Engineer: The target is a YutG/PgpA domain-containing protein.

Target sequence: MINMNKKLKMSELEQKARELLEERGVTLKDIAELVYYLQSNYHENLSLEDCLYNVDRVLEKREVQNAILTGIQLDKLAEKKMLEEPLQKTIETDEGLYGVDEIIAFSIVNVYGSIGFTNYGYIDKQKPGILKRLNDKSTGECHTFLDDIVGAIAAAASSRLAHSAVHE

Starting antibody Fv, numbered sequentially along each chain: VH: QVQLVQSGAEVKKPGASVKVSCKASGYDFKFHKMHWVRQAPGQGLEWMGRIIILNGPTKYAPRLQDRVTMTRDTSTSTVYMELSSLRSEDTAVYYCASFLNNHDYWGQGTTVTVSS VL: DVVMTQSPLSLPVTLGQPASISCKSSQSLVDSNGDTGLNWFQQRPGQSPRRLIYQISNRDPGVPDRFSGSGSGTDFTLKISRVEAEDVGVYYCLQVYLGLYLFGQGTRLEIK

In silico complex, binder last:
Amino acid sequence: MINMNKKLKMSELEQKARELLEERGVTLKDIAELVYYLQSNYHENLSLEDCLYNVDRVLEKREVQNAILTGIQLDKLAEKKMLEEPLQKTIETDEGLYGVDEIIAFSIVNVYGSIGFTNYGYIDKQKPGILKRLNDKSTGECHTFLDDIVGAIAAAASSRLAHSAVHE
Amino acid sequence: QVQLVQSGAEVKKPGASVKVSCKASGYDFKFHKMHWVRQAPGQGLEWMGRIIILNGPTKYAPRLQDRVTMTRDTSTSTVYMELSSLRSEDTAVYYCASFLNNHDYWGQGTTVTVSS
Amino acid sequence: DVVMTQSPLSLPVTLGQPASISCKSSQSLVDSNGDTGLNWFQQRPGQSPRRLIYQISNRDPGVPDRFSGSGSGTDFTLKISRVEAEDVGVYYCLQVYLGLYLFGQGTRLEIK
């Protein structure tokens, strides 16, 4: 068996992270819509295609890929009642003082600098687009980590875009 | 193909309001901006403002901002421009326009005549 | 307040000769990223406007290469290397600065 190098591992990690987002009902277009929501008033020539490009670039970062895998795994285990108490109840109920899901989100946001923290806080409060659906707790689905991760990817992509474009 | 189709000509008296519609087709309406530009007879182009379709933020030309309102209805792919407290100098052709990365698109224009 | 001044306002040109239209801003249009939102539009008689040039020098698809844009800071120029009969119309610059849009007064190009 040929040993895999770091490039092959990172490529497989990226592929799995992208597959997990889709499996959990989140498309890249859904995330790009959040980027457009955050940035269109500040970038007069911004297109959805520009937003998609920046989301793709964020998903290429290993830190982001690992955050996605970790968070979605914990959400899945909570749905299946496979976590040890008290963690099971904490994640299952999206306990407000838990905070670890936000810490993982901050690891994504921090990749692209300080504008990301403001954008993340704004969409986390506003819950536009896909975030509204992910925050719906009406059925047994657990999105404690996915909600924060999707918002953080959008915020990171927004920061990446703002770094390369006009400040307002 | 991209089309911007505007509502028909209007005749108004001073002090009234006018609301012009612009229906878009042929592109993903939600992820774009719509501009309004007017042209008085024999005069140049005047930018009035724009609206971001997705969530509705507007920016208006400073000299019109007290009188102009732009709204959209994403279910019908339609943008509206309303100009209140009309004066004779508001007589113009009113255009909606979309400035995409590779091409601009303009409505056919709506003539608004303000006369007593 | 920013003022856009276009010159000349009337431009009679002999067929096949070059034409040059100037657009000047009262303030620098360069934003904090070094970018400048300066566009050029053509309006043929009886038609809606049409964009020719965006961001100073980029031609839209289908715009003939005899049209070129240049400039920086406060001074911008549209050039037509060899004027043709279909170039008759009014030309406008459009600035985009801090999210606001402002047209120049227009330059009427005629064949003399």

Analyst: All structures and outcomes here come from predicting and comparing interfaces, and none is measured.

Engineer: What does the first trial, P to I at heavy position 57, do?

Analyst: It is predicted to strengthen binding. In CDR-H2, heavy P57 only grazes target N41, whereas isoleucine packs against it. Nearby heavy N55 also gains hydrogen bonds to target S40 and the backbone of target Y37. The benefit may come from both the added packing and a loop freed from proline's constraint. The edit enters the working design.

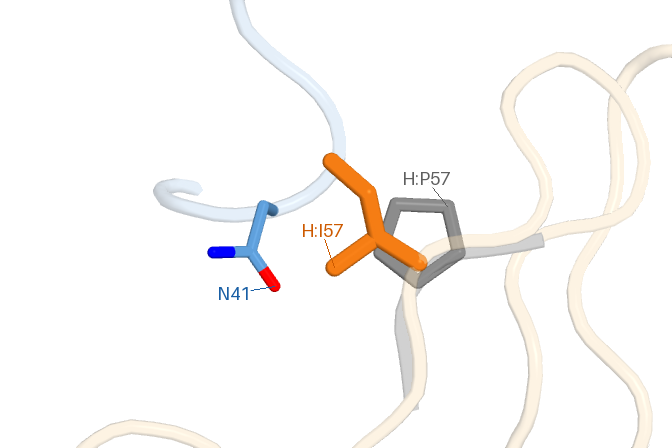
P to I at heavy position 57, with the old side chain in gray, the new one in orange and target N41 in blue. The close-ups each come from a single predicted structure, whose polar contacts are dashed; only those that persist from model to model count as bonds in the text.

Engineer: How about L to Y at heavy position 54, in the same loop?

Analyst: Computed binding goes down sharply. Leucine lies against E33, Y36 and Y37 on a target helix, and tyrosine keeps only the aromatic partners. Heavy K30 also loses its salt bridge to target E33, and heavy F31 its contact with target K29. The larger ring probably disturbs how neighboring CDR-H1 sits. Leucine stays.

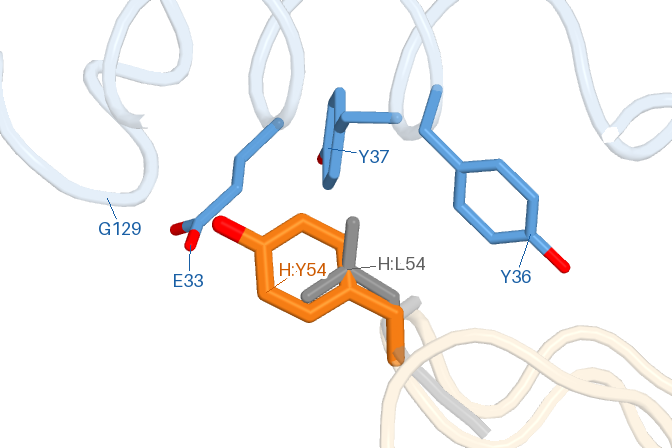
L to Y at heavy position 54, with target E33, Y36, Y37 and G129.

Engineer: And N to G at heavy position 55?

Analyst: That variant is predicted to bind worse. Asparagine rests on target Y37 and hydrogen-bonds to its backbone and to target S40. Glycine hardly reaches that tyrosine, and heavy I57 stops packing against target N41. A side chain here seems to support the surrounding contacts, so the edit is dropped.

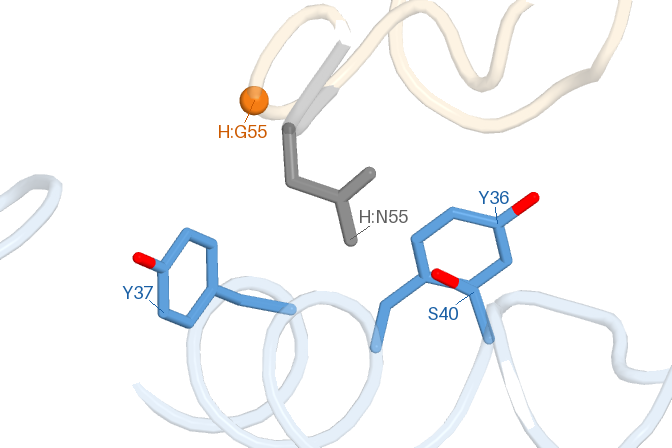
N to G at heavy position 55, with target Y36, Y37 and S40.

Engineer: What happens with N to L at heavy position 55?

Analyst: It gives a predicted loss. Leucine maintains the packing against target Y37 without asparagine's hydrogen bonds, while heavy F31 loses both its packing and its backbone hydrogen bond with target Y36. A bulkier, nonpolar group may fit this partly polar spot poorly. The working design keeps asparagine.

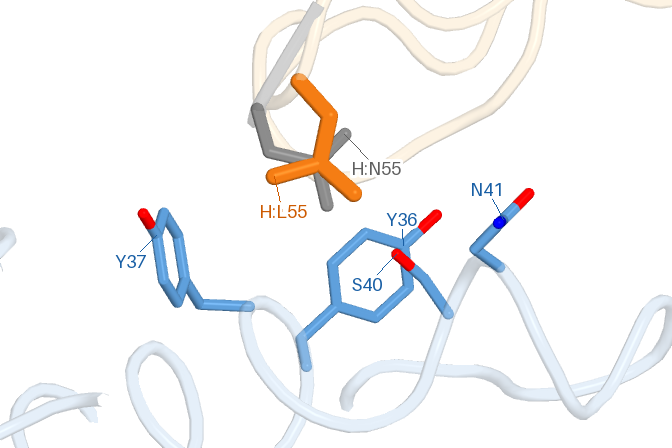
N to L at heavy position 55, with target Y36, Y37, S40 and N41.

Engineer: In CDR-H1, what does K to H at heavy position 33 do?

Analyst: It is predicted to weaken binding greatly. Lysine forms a salt bridge with target E44 and hydrogen-bonds to the target backbone at S40, H43 and E44. Histidine still hydrogen-bonds to target S40 and E44, but the salt bridge and the bond to target H43 disappear. Although heavy H32 gains a backbone hydrogen bond to target Y36, heavy K30 and L54 lose contacts with target E33, and heavy F31 with target K29. Shorter and mostly neutral, histidine probably cannot replace lysine's reach and charge, and it is not kept.

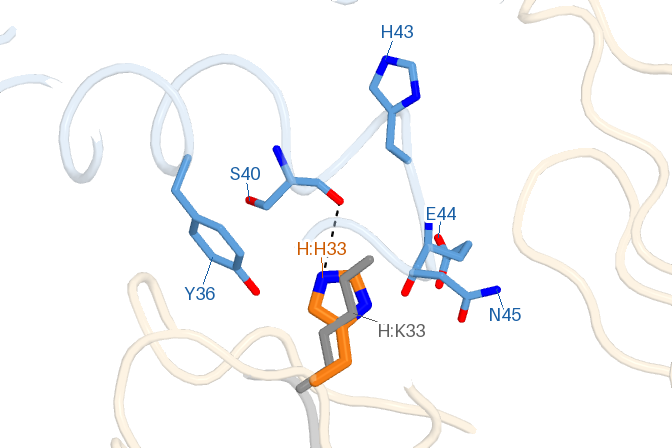
K to H at heavy position 33, with target Y36, S40, H43, E44 and N45.

Engineer: What about G to A at light position 99, in CDR-L3?

Analyst: Predicted binding is essentially unchanged. Either residue only brushes target E44. Heavy K33 loses its hydrogen bond to the backbone of target H43, apparently at little cost. The added methyl group offers no clear advantage, so glycine remains.

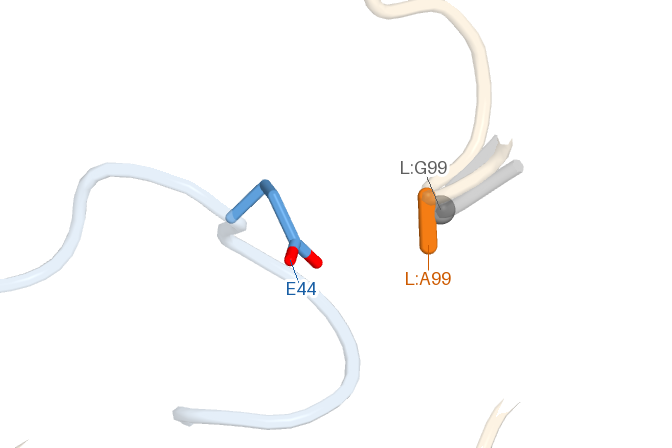
G to A at light position 99, with target E44.

Engineer: How does R to Y at heavy position 50 fare?

Analyst: The predicted loss is large. This CDR-H2 arginine hydrogen-bonds to target N41 and forms a salt bridge with target E44. Tyrosine cannot be placed reliably, so its contacts are unknown. Removing a positive charge beside the glutamate is a plausible cause, and arginine is retained.

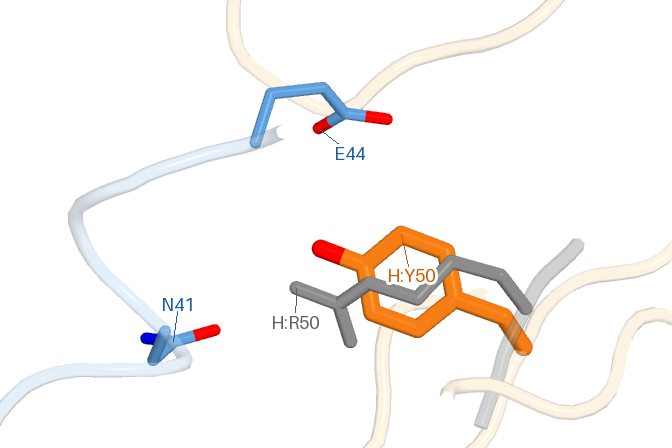
R to Y at heavy position 50, with target N41 and E44.

Engineer: And G to D at light position 99?

Analyst: Computed binding goes down, and the edit is set aside. Aspartate, like glycine, makes only marginal contact with target E44, so the contacts do not explain the result. Repulsion between the acidic side chains is possible, and would fit the tolerance of neutral alanine.

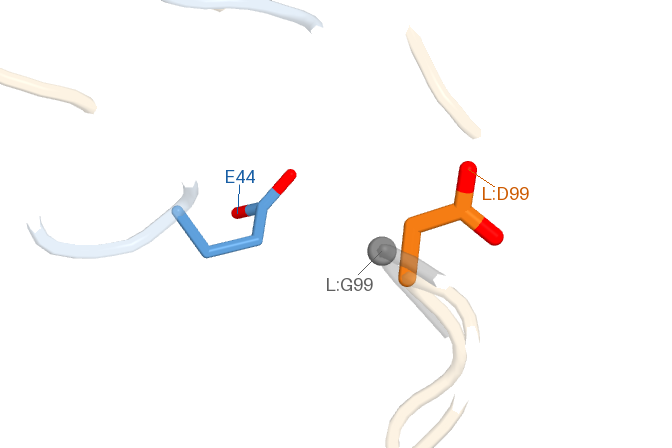
G to D at light position 99, with target E44.

Engineer: What comes of L to R at heavy position 100, in CDR-H3?

Analyst: This design is predicted to bind better. Leucine has no consistent contact with the target, while arginine lies against N45 and S47 in a target loop. Heavy N101 also gains packing and a backbone hydrogen bond with target N45. No new salt bridge appears, so the likely benefit is a long, polar side chain reaching a polar surface. Heavy R100 joins heavy I57 in the working design.

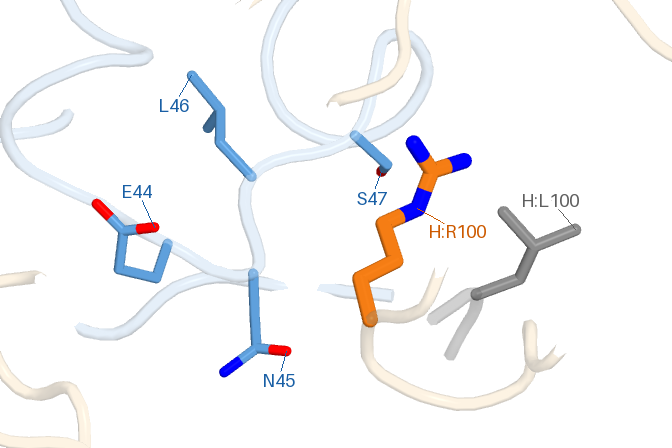
L to R at heavy position 100, with target E44, N45, L46 and S47.

Engineer: On that background, what does L to Y at heavy position 54 do?

Analyst: It is again predicted to bind far worse. This time tyrosine keeps leucine's partners, target E33, Y36 and Y37. Yet heavy K30 still loses its salt bridge to target E33, heavy F31 leaves target K29, and heavy R100 leaves target N45. Both trials suggest that the ring is accommodated at the expense of other contacts. Leucine stays in place.

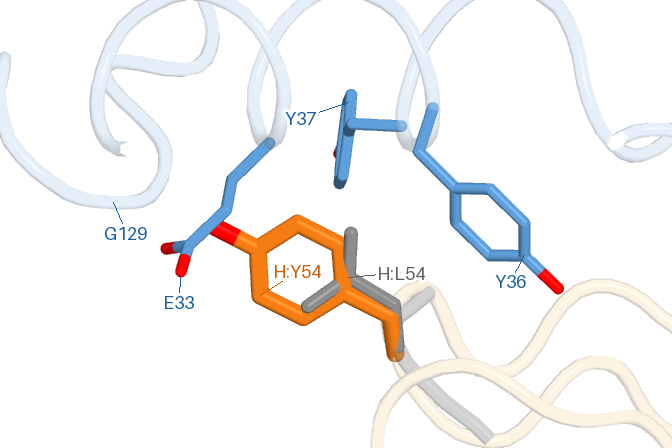
L to Y at heavy position 54, with target E33, Y36, Y37 and G129.

Engineer: What about F to L at heavy position 31?

Analyst: That edit is predicted to weaken binding. From CDR-H1, phenylalanine spans target K29, E33, Y36 and L48, with a backbone hydrogen bond to Y36. Leucine reaches only target E33 and L48, and heavy L54 loses its contact with target E33. The broad ring appears to cover this patch better, so phenylalanine is kept.

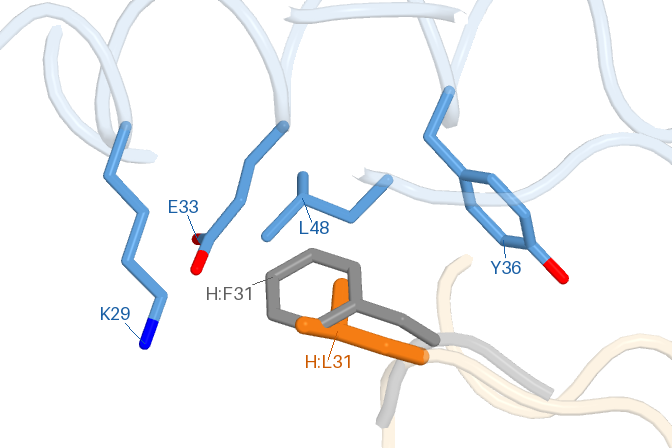
F to L at heavy position 31, with target K29, E33, Y36 and L48.

Engineer: How does N to F at heavy position 55 turn out?

Analyst: Computed binding falls steeply, and the edit is discarded. Asparagine sits against target Y37 and S40, but phenylalanine's placement is too uncertain to compare contacts. Excess nonpolar bulk is a reasonable guess, consistent with the leucine trial here.

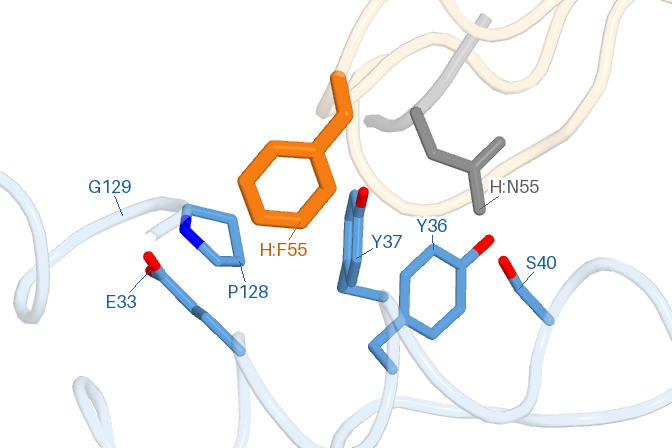
N to F at heavy position 55, with target E33, Y36, Y37, S40, P128 and G129.

Engineer: And N to T at heavy position 55?

Analyst: Predicted binding stays about level. Threonine packs against target Y37 but lacks asparagine's hydrogen bonds, so those bonds seem dispensable. Taken with glycine, leucine and phenylalanine, this suggests that a compact polar side chain is what matters. The working design still carries asparagine.

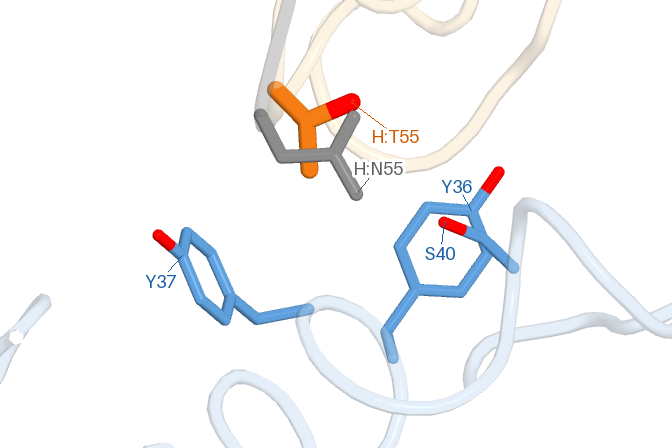
N to T at heavy position 55, with target Y36, Y37 and S40.

Engineer: What does K to R at heavy position 30 change?

Analyst: There is no clear predicted gain or loss. Arginine preserves the salt bridge from CDR-H1 to target E33 but also brings its positive charge near target K29. Keeping the charge pair seems sufficient, and any repulsion appears minor or offset. Lysine is retained.

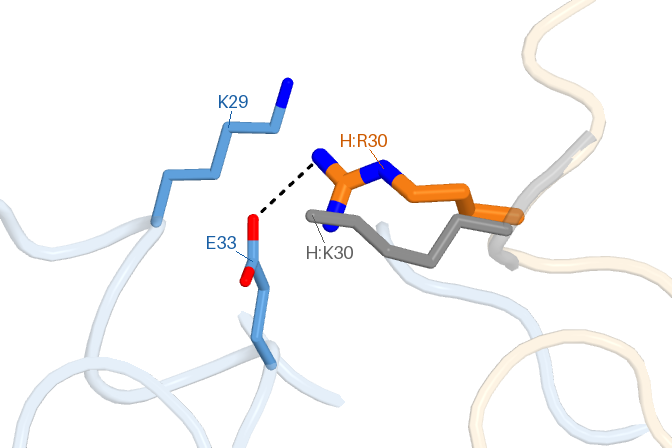
K to R at heavy position 30, with target K29 and E33.

Engineer: Which design is best overall?

Analyst: The one carrying P to I at heavy position 57 and L to R at heavy position 100. It is predicted to bind far better than the start, and its interface is modelled with confidence.

Final sequence: VH: QVQLVQSGAEVKKPGASVKVSCKASGYDFKFHKMHWVRQAPGQGLEWMGRIIILNGITKYAPRLQDRVTMTRDTSTSTVYMELSSLRSEDTAVYYCASFRNNHDYWGQGTTVTVSS VL: DVVMTQSPLSLPVTLGQPASISCKSSQSLVDSNGDTGLNWFQQRPGQSPRRLIYQISNRDPGVPDRFSGSGSGTDFTLKISRVEAEDVGVYYCLQVYLGLYLFGQGTRLEIK

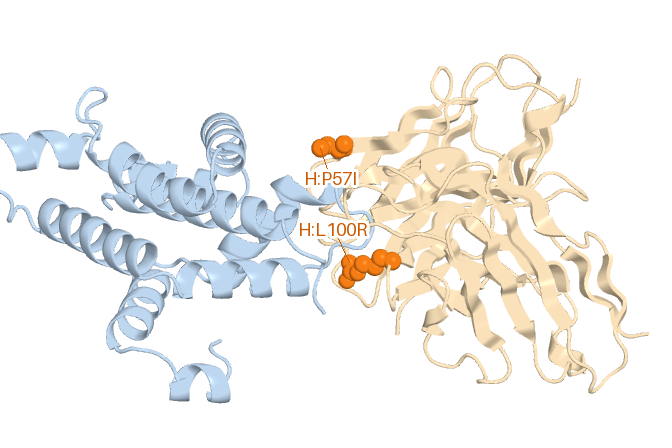
The whole final complex, with the target in pale blue, the binder in pale orange and the changed side chains, heavy I57 and R100, as orange spheres.

Engineer: What does this target want from a binder?

Analyst: The predictions favor long, positive side chains at heavy 33 and 50 around target E44, which light D35, V96 and Y101 also contact. Along the target helix, they favor a broad aromatic ring at heavy 31, leucine at heavy 54 and a compact polar residue at heavy 55. Lysine or arginine at heavy 30 pairs with target E33, while heavy D28, never edited, pairs with target K29. The predicted gains come from isoleucine at heavy 57 packing against target N41 and arginine at heavy 100 reaching target N45 and S47.

They argue against removing the positive charges around target E44 or adding an acid at light 99. They also disfavor shrinking heavy F31, placing tyrosine at heavy 54, and giving heavy 55 either no side chain or a bulky nonpolar one.